Mutations in a nanobody modelled against ribosomal RNA large subunit methyltransferase H

The starting design was a nanobody that sat with all three CDR loops against a largely helical surface of its target, ribosomal RNA large subunit methyltransferase H from Pseudomonadota. All structures and changes in binding described here were computed, and none was measured.

Target sequence: MKIQIIAVGRKMPEWVDVACSDYLKRMPRELNIQLTTIALAQRKSRVSAEQLRRQEGALILKKIPRGSFSIALDEHGKQWSSLEWSEQMERWLPEYAQVNLIIGGPEGLADQCRKACAQTIALGRMTMPHALVRVVLIEQLYRASTLLSGHPYHRE

Starting nanobody, numbered sequentially rather than by an antibody scheme: QVQLVESGGGLVQPGGSLRLSCAASGFTSRPSRMGWYRQAPGKQRELVARFIGGYWKVYADSVKGRFTISGDNAKNTVYLQMNSLKPEDTAVYYCNAAVRRRGAPGDYDDYWGQGTQVTVSS

Folding the sequences together gives this model.
């Protein structure tokens, strides 16, 4: 199985890139977790939030293979505990060749992207800076993997 | 009726090898997890090795590099190859399978074999 994280924003603060890289290198090979970045749409004068979402959404859709299973990350989605993340991950292993986890830009996800997703999941009820969302997601994926494998990390 | 039947246990000298087999029958759906646990006298049952999702192999730290889990889908059989055996590996070894129930993820029925004794002694 492959888990593709599709995240809008290529240039991030160094601490984001270091944190993401650190957790990604620890992932079990069987999950094949990969981060794919999408360029931010240019914030020009009089460009609406909806136009920015549409531009970014078109790029996101190009990264989604036919027949893959896609989940949108949105603060309005269903909340999963760390245990639920591990249980969902275990369900995906025999069922899907590829799972996509999608993080939109600062303006959120276009409707066309939401329609491509089977579920919408929140990392929590708190509002987070855009750059932090990918770090939290990657950390929770690693934690979920350790719950499945029994690695002591998940107890921390 | 689900059955898990272990075989291949016995007495072996330190440094020796054994191969355990677990024949599975009576499942109506493929197990989500399948593998081996062990319990030494006076200790809690502990994971030795298992498959997750049919292909992700997980090992206890104490057996990594010495034990290998494998499967034969045609025979519905899971094996544990145990090499470089130590006296600390002495235990009853149990085959385990977990089958997802209908409903939400994380809802499983666990099935256990009767166990096979492995003794590592001079």
């Amino acid at each position: 199985m492959k888990i593709q994280i599709i995240a809008v924003g290529r240039k991030m603060p160094e601490w984001v890139d270091v944190a993401c890289s650190d957790y990604l290198k620890r992932m079990p090979r069987e999950l094949n977790i990969q981060l794919t970045t999408i360029a931010l749409a240019q914030r020009k004068s009089r460009v609406s939030a909806e136009q920015l979402r549409r531009q970014e959404g078109a790029l996101i859709l190009k990264k989604i293979p036919r027949g893959s299973f896609s989940i949108a990350l949105d603060e309005h989605g269903k909340q999963w505990s760390s245990l639920e993340w591990s249980e969902q991950m275990e369900r995906w292993l025999p069922e899907y060749a590829q799972v996509n986890l999608i993080i939109g830009g600062p303006e959120g996800l276009a409707d066309q992207c939401r329609k491509a997703c089977a579920q919408t999941i929140a990392l929590g009820r708190m509002t987070m800076p855009h750059a932090l969302v990918r770090v939290v997601l990657i950390e929770q994926l690693y934690r979920a993997s350790t719950l499945l494998s029994g690695h002591p990390y998940h107890r921390e | 009726q689900v059955q898990l039947v272990e075989s291949g246990g016995g007495l072996v000298q330190p440094g020796g090898s054994l191969r355990l087999s677990c024949a599975a029958s009576g499942f109506t759906s493929r197990p989500s997890r399948m593998g081996w646990y062990r319990q030494a006298p006076g200790k809690q049952r502990e994971l030795v090795a298992r498959f997750i999702g049919g292909y992700w192999k997980v090992y206890a730290d104490s057996v990594k590099g010495r034990f290998t889990i494998s499967g034969d889908n045609a025979k519905n059989t899971v094996y544990l190859q145990m090499n470089s055996l130590k006296p600390e590996d002495t235990a009853v070894y149990y085959c385990n399978a977990a089958v997802r129930r209908r409903g939400a993820p994380g809802d499983y029925d666990d099935y256990w074999g009767q166990g096979t004794q492995v003794t590592v002694s001079s």

In CDR2, Trp56 rested among the target's Pro28, Glu30, Leu93, Ser145, Leu148 and Ser149. Beside it, Tyr55 lay against target Glu30 and Leu93 and hydrogen-bonded to the backbone of Met1 and Leu93. Arg33 of CDR1 formed a salt bridge with target Glu90, while CDR3 met the target's Glu87, Glu90, Arg91 and Glu95. Each mutant was made from, and compared with, the best design so far, called the reference.

Once R50K+G53P+Y55S+Y108S was adopted, the binder was predicted to bind far more loosely. No reliable pose emerged, so any explanation rests on the old contacts. Arg50 had hydrogen-bonded to the backbone of target Leu148, and Tyr108 to target Glu90. Serine probably could not span the distance covered by either tyrosine, and proline may have strained CDR2.

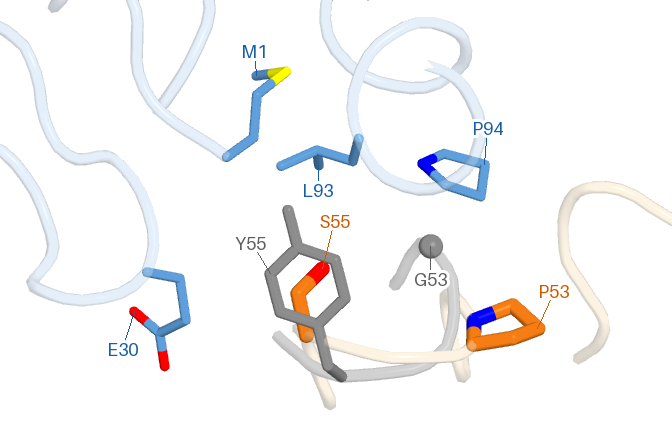
Y55S and G53P near target Met1, Glu30, Leu93 and Pro94, with old side chains gray, new ones orange and target residues blue. Only one of the repeated predictions is pictured each time, with dashes for its possible hydrogen bonds; some don't hold up in repeat predictions, and the text doesn't count them.

As a result of G53A+Y55W+P105I, much predicted affinity was lost. The complex could not be modelled with confidence. Gly53 had grazed the target's Leu93 and Pro94, so enlarging both it and Tyr55 may have crowded that corner. Pro105, which had met target Glu87, was replaced too.

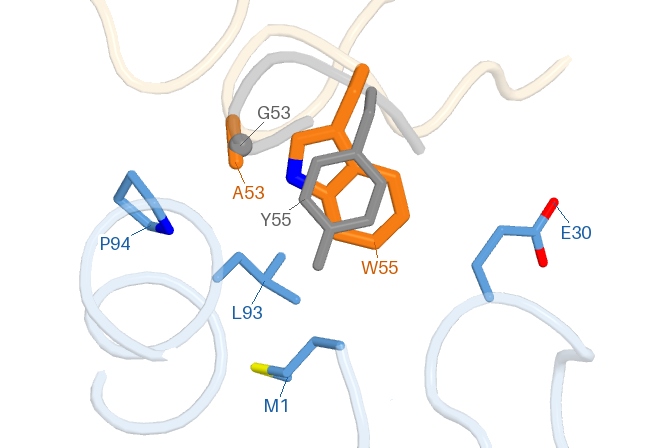
Y55W and G53A near target Met1, Glu30, Leu93 and Pro94.

Mutant R33K+Y55F showed a large loss in computed affinity. Its placement was uncertain. Lysine kept the charge of Arg33 but lacked the guanidinium group that had paired with target Glu90, and phenylalanine lacked the hydroxyl of Tyr55. The two effects could not be separated.

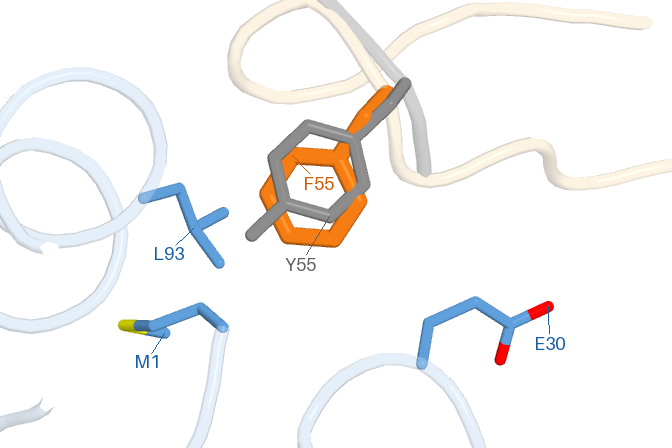
Y55F near target Met1, Glu30 and Leu93.

With R100F+A104P, the binder was predicted to bind more tightly, and this mutant became the reference. Arg100 had formed a salt bridge with target Glu95 but lay close to the like charge of target Arg91. Phe100 instead lay against the target's Glu87, Glu90 and Arg91, whose aliphatic stems can accommodate a ring. Binder Ser32 and the Gly106 backbone gained hydrogen bonds to Glu90 and Glu87, respectively. Relief of repulsion plausibly helped, although Pro104, only skimming the target, may also have stiffened CDR3.

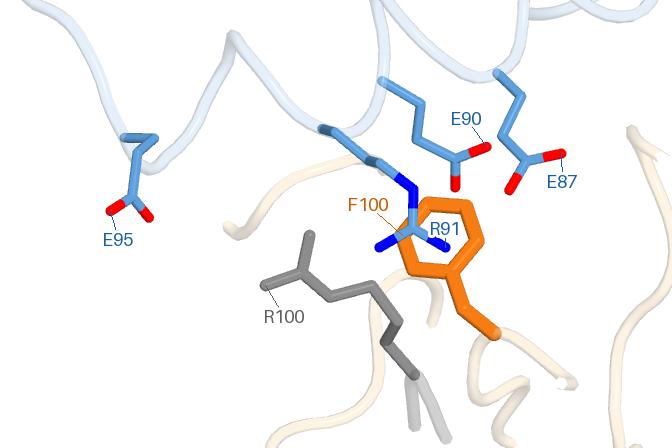
R100F near target Glu87, Glu90, Arg91 and Glu95.

Y55L+F100A+P105K cost a great deal of predicted affinity. No dependable pose was found. The mutant lacked the rings that had covered the target's Leu93 and Arg91, and lysine replaced a proline that by then rested on target Glu84.

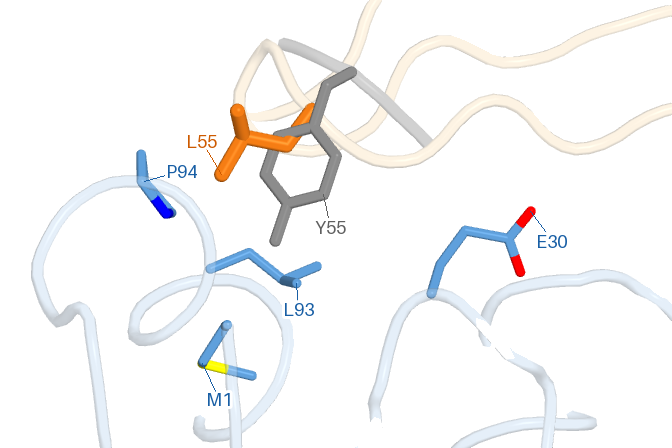
Y55L near target Met1, Glu30, Leu93 and Pro94.

For P31I+P105D, the prediction was a large loss in affinity. The binder's position was unresolved. Pro31 had made no lasting contact, but Pro105 had adjoined target Glu84, where aspartate might be repelled. Removing two prolines may also have loosened the loops.

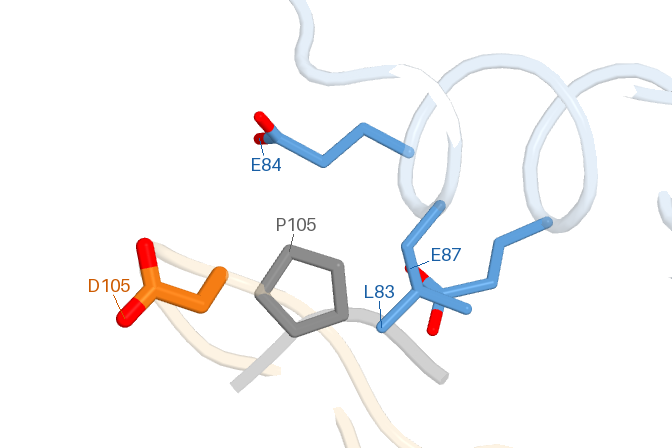
P105D near target Leu83, Glu84 and Glu87.

Carrying F100L+Y108G, the binder was predicted to bind about as before, and the reference was kept. Leu100 covered the same target residues as phenylalanine, suggesting that aromaticity was dispensable there. Gly108 gave up the tyrosine's hydrogen bond to target Glu90, while the binder's Arg101 backbone gained one to target Arg91, perhaps in compensation.

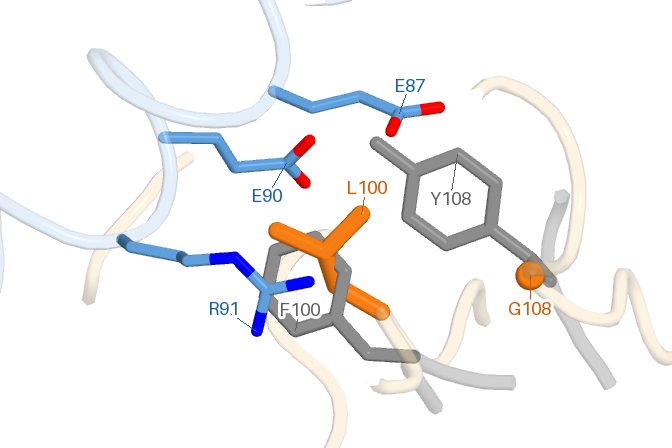
F100L and Y108G near target Glu87, Glu90 and Arg91.

Following R33H+I52H+Y55R+W56N, predicted affinity fell steeply. The model settled on no trustworthy pose. Polar side chains had replaced the core of the CDR2 contact, including Ile52 against target Glu90 and Leu148, and the small asparagine seemed unlikely to fill the site of Trp56. The Arg33 salt bridge was removed as well.

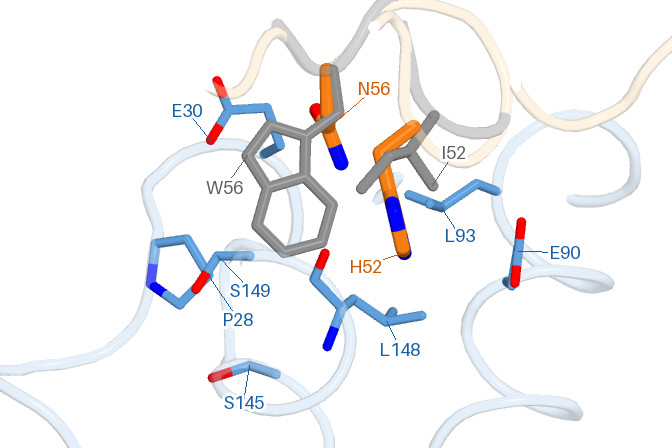
W56N and I52H, laid onto the earlier design's pose, near target Pro28, Glu30, Glu90, Leu93, Ser145, Leu148 and Ser149.

Mutant S32V+R33M+R50S+F100L suffered a large loss in modelled affinity. It could not be placed reliably. Since Leu100 had been tolerated earlier, suspicion fell on the others: valine and methionine could not reproduce the polar bonds to target Glu90, and serine was probably too short to reach the target's Leu148 backbone.

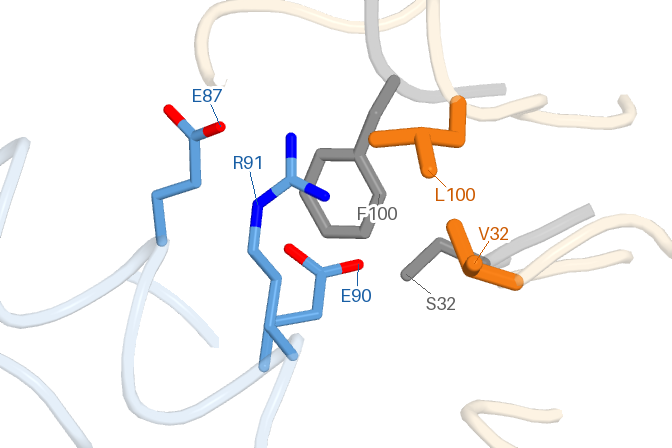
F100L and S32V, laid onto the earlier design's pose, near target Glu87, Glu90 and Arg91.

Once R33Q+Y55L+Y108F was introduced, binding was expected to be far weaker. The pose was again doubtful. Target Glu90 was denied both the charge of Arg33 and the hydroxyl of Tyr108, and the ring beside target Leu93 was gone. Tyr108 had already seemed expendable, which pointed to the other two positions.

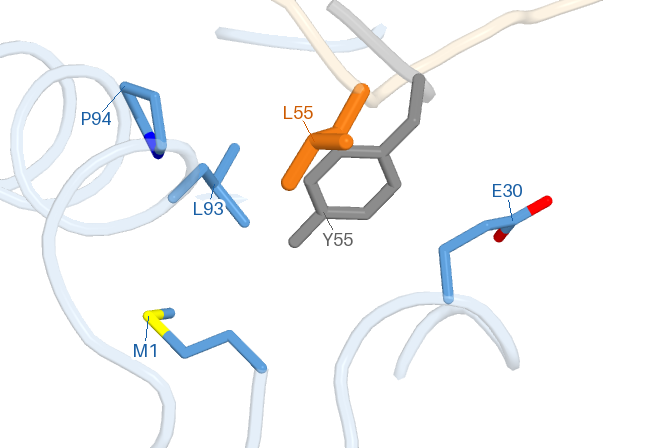
Y55L near target Met1, Glu30, Leu93 and Pro94.

As a result of P31I+V99S+P105D+Y108R, predicted affinity was gained, and this mutant became the reference. Asp105 formed a salt bridge with target Lys78, and Arg108 turned the former hydrogen bond with target Glu90 into another. Ile31 brushed target Pro94, Ser99 made no persistent contact, and the unchanged Arg30 newly engaged the target's Pro94 and Glu95. P31I+P105D had fared badly alone, so V99S, Y108R or both evidently altered its effect, perhaps by repositioning CDR3.

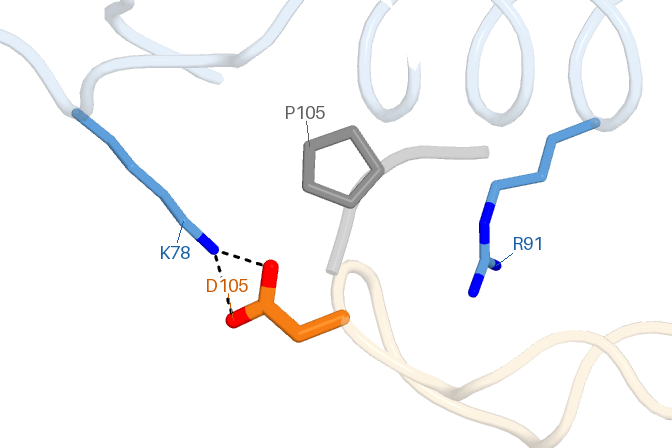
P105D near target Lys78 and Arg91, with the earlier binder laid onto this mutant's pose.

S32K+R33K+G53L+G106N gave a large loss in computed affinity. No credible pose resulted. Both CDR1 partners of target Glu90 were changed, and side chains were added to two glycines, one close to target Leu93 and the other bonded through its backbone to target Arg91. Crowding was plausible at either.

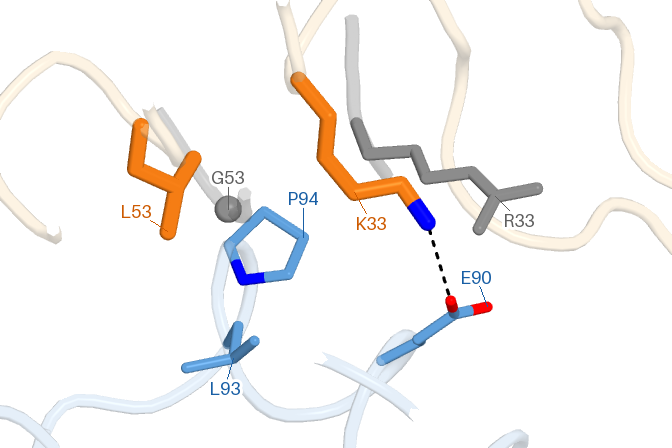
R33K and G53L near target Glu90, Leu93 and Pro94.

With R30E+R50H+W56F+R108G, the binder was predicted to bind far more loosely. Its arrangement on the target was unclear. Glu30 of the binder put a negative charge where Arg30 had paired with target Glu95, and Gly108 abandoned a salt bridge to target Glu90. The smaller residues at 50 and 56 probably also weakened the hold around target Leu148.

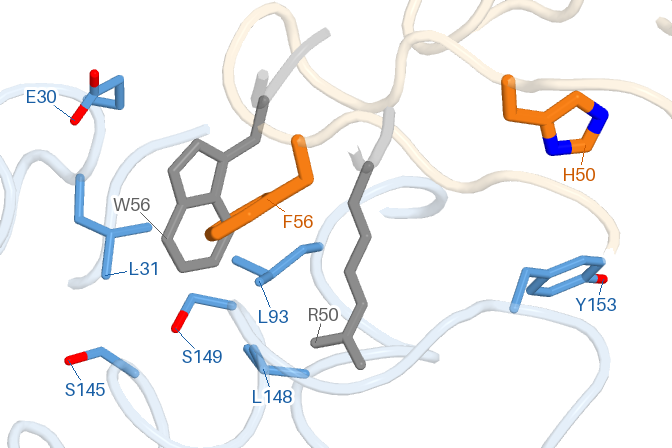
W56F and R50H near target Glu30, Leu31, Leu93, Ser145, Leu148, Ser149 and Tyr153.

Through R30K+F100W+R101P+G106N, much predicted affinity was lost. Here a pose was retained. Lys30 still bonded to the target's Pro94 backbone but no longer reached Glu95, and Trp100 met no additional target residues. Asn106 lost the backbone bond to target Arg91, while binder Pro104 and Asp105 parted from target Gln88 and Lys78, suggesting that Pro101 or Asn106 had distorted CDR3.

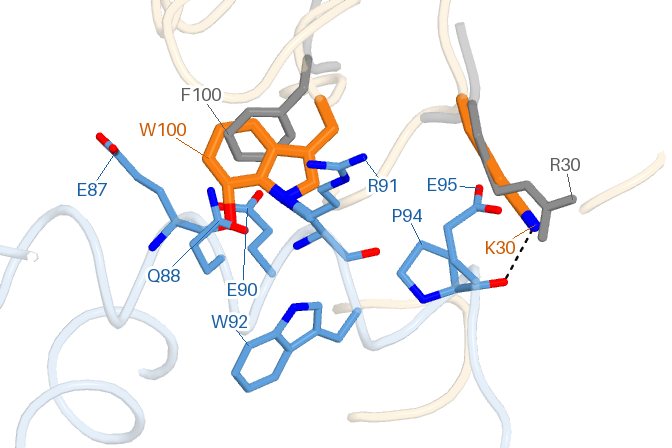
F100W and R30K near target Glu87, Gln88, Glu90, Arg91, Trp92, Pro94 and Glu95.

Mutant R30K+Y55M showed a loss in predicted affinity. Lys30 again missed target Glu95. Met55 stayed against target Glu30 and Leu93 without the tyrosine's hydrogen bonds, and binder Trp56 slipped off Leu93. Either mutation could have been responsible.

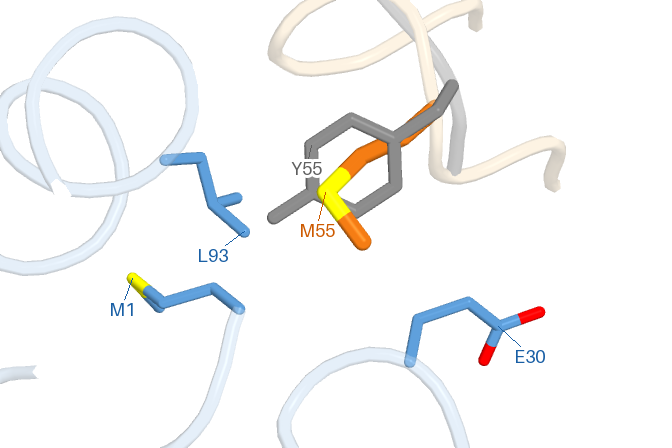
Y55M near target Met1, Glu30 and Leu93.

Once Y55F+S99A+D107P was adopted, the binder was predicted to bind more tightly, and this mutant became the reference. Phe55 gave up the hydrogen bonds but nestled against the target's Met1, Glu30 and Leu93. Ala99 stayed clear of the target, and Pro107 only grazed target Arg91, so any contribution from them was probably conformational. This tolerance of Phe55 hinted that R33K had driven the earlier R33K+Y55F loss, although the backgrounds differed.

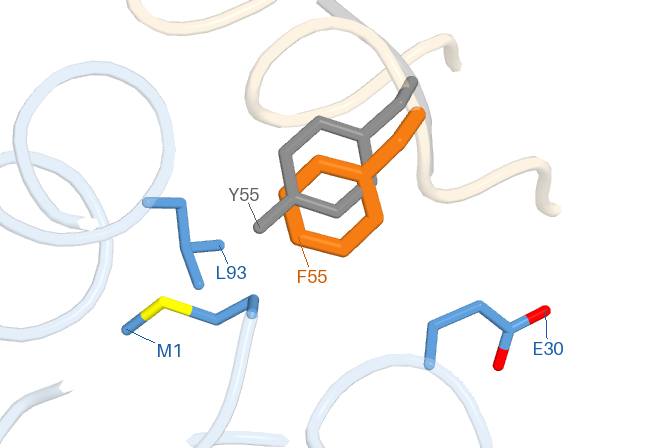
Y55F near target Met1, Glu30 and Leu93.

This last reference was the best design overall, with a confidently modelled interface and far stronger predicted binding than the start. It carried P31I+Y55F+V99A+R100F+A104P+P105D+D107P+Y108R.

Final sequence: QVQLVESGGGLVQPGGSLRLSCAASGFTSRISRMGWYRQAPGKQRELVARFIGGFWKVYADSVKGRFTISGDNAKNTVYLQMNSLKPEDTAVYYCNAAAFRRGPDGPRDDYWGQGTQVTVSS

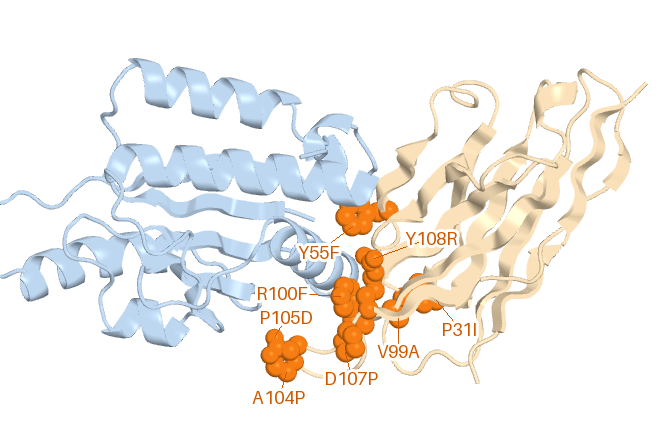
The final complex, with the target pale blue, the binder pale orange and side chains that differ from the start as orange spheres.

The predictions favored a hydrophobic CDR2 contact beside a set of matched charges, though no mutation was tested alone. On the binder, Trp56 and a phenylalanine or tyrosine at 55 suited the patch around target Leu93 and Leu148, supported by Ile52, Val58 and the hydrogen bond from Arg50. Target Glu90 was best served by Ser32, Arg33 and Arg108, target Glu95 by Arg30, and target Lys78 by Asp105, given a compatible CDR3. Position 100 favored phenylalanine or leucine over a positive charge beside target Arg91. The changes to avoid were those that appeared only in mutants with weaker predicted binding: replacing Arg30, Arg33 or Arg50, even with lysine, shrinking Trp56, removing the ring at 55, and adding side chains at Gly53 or Gly106.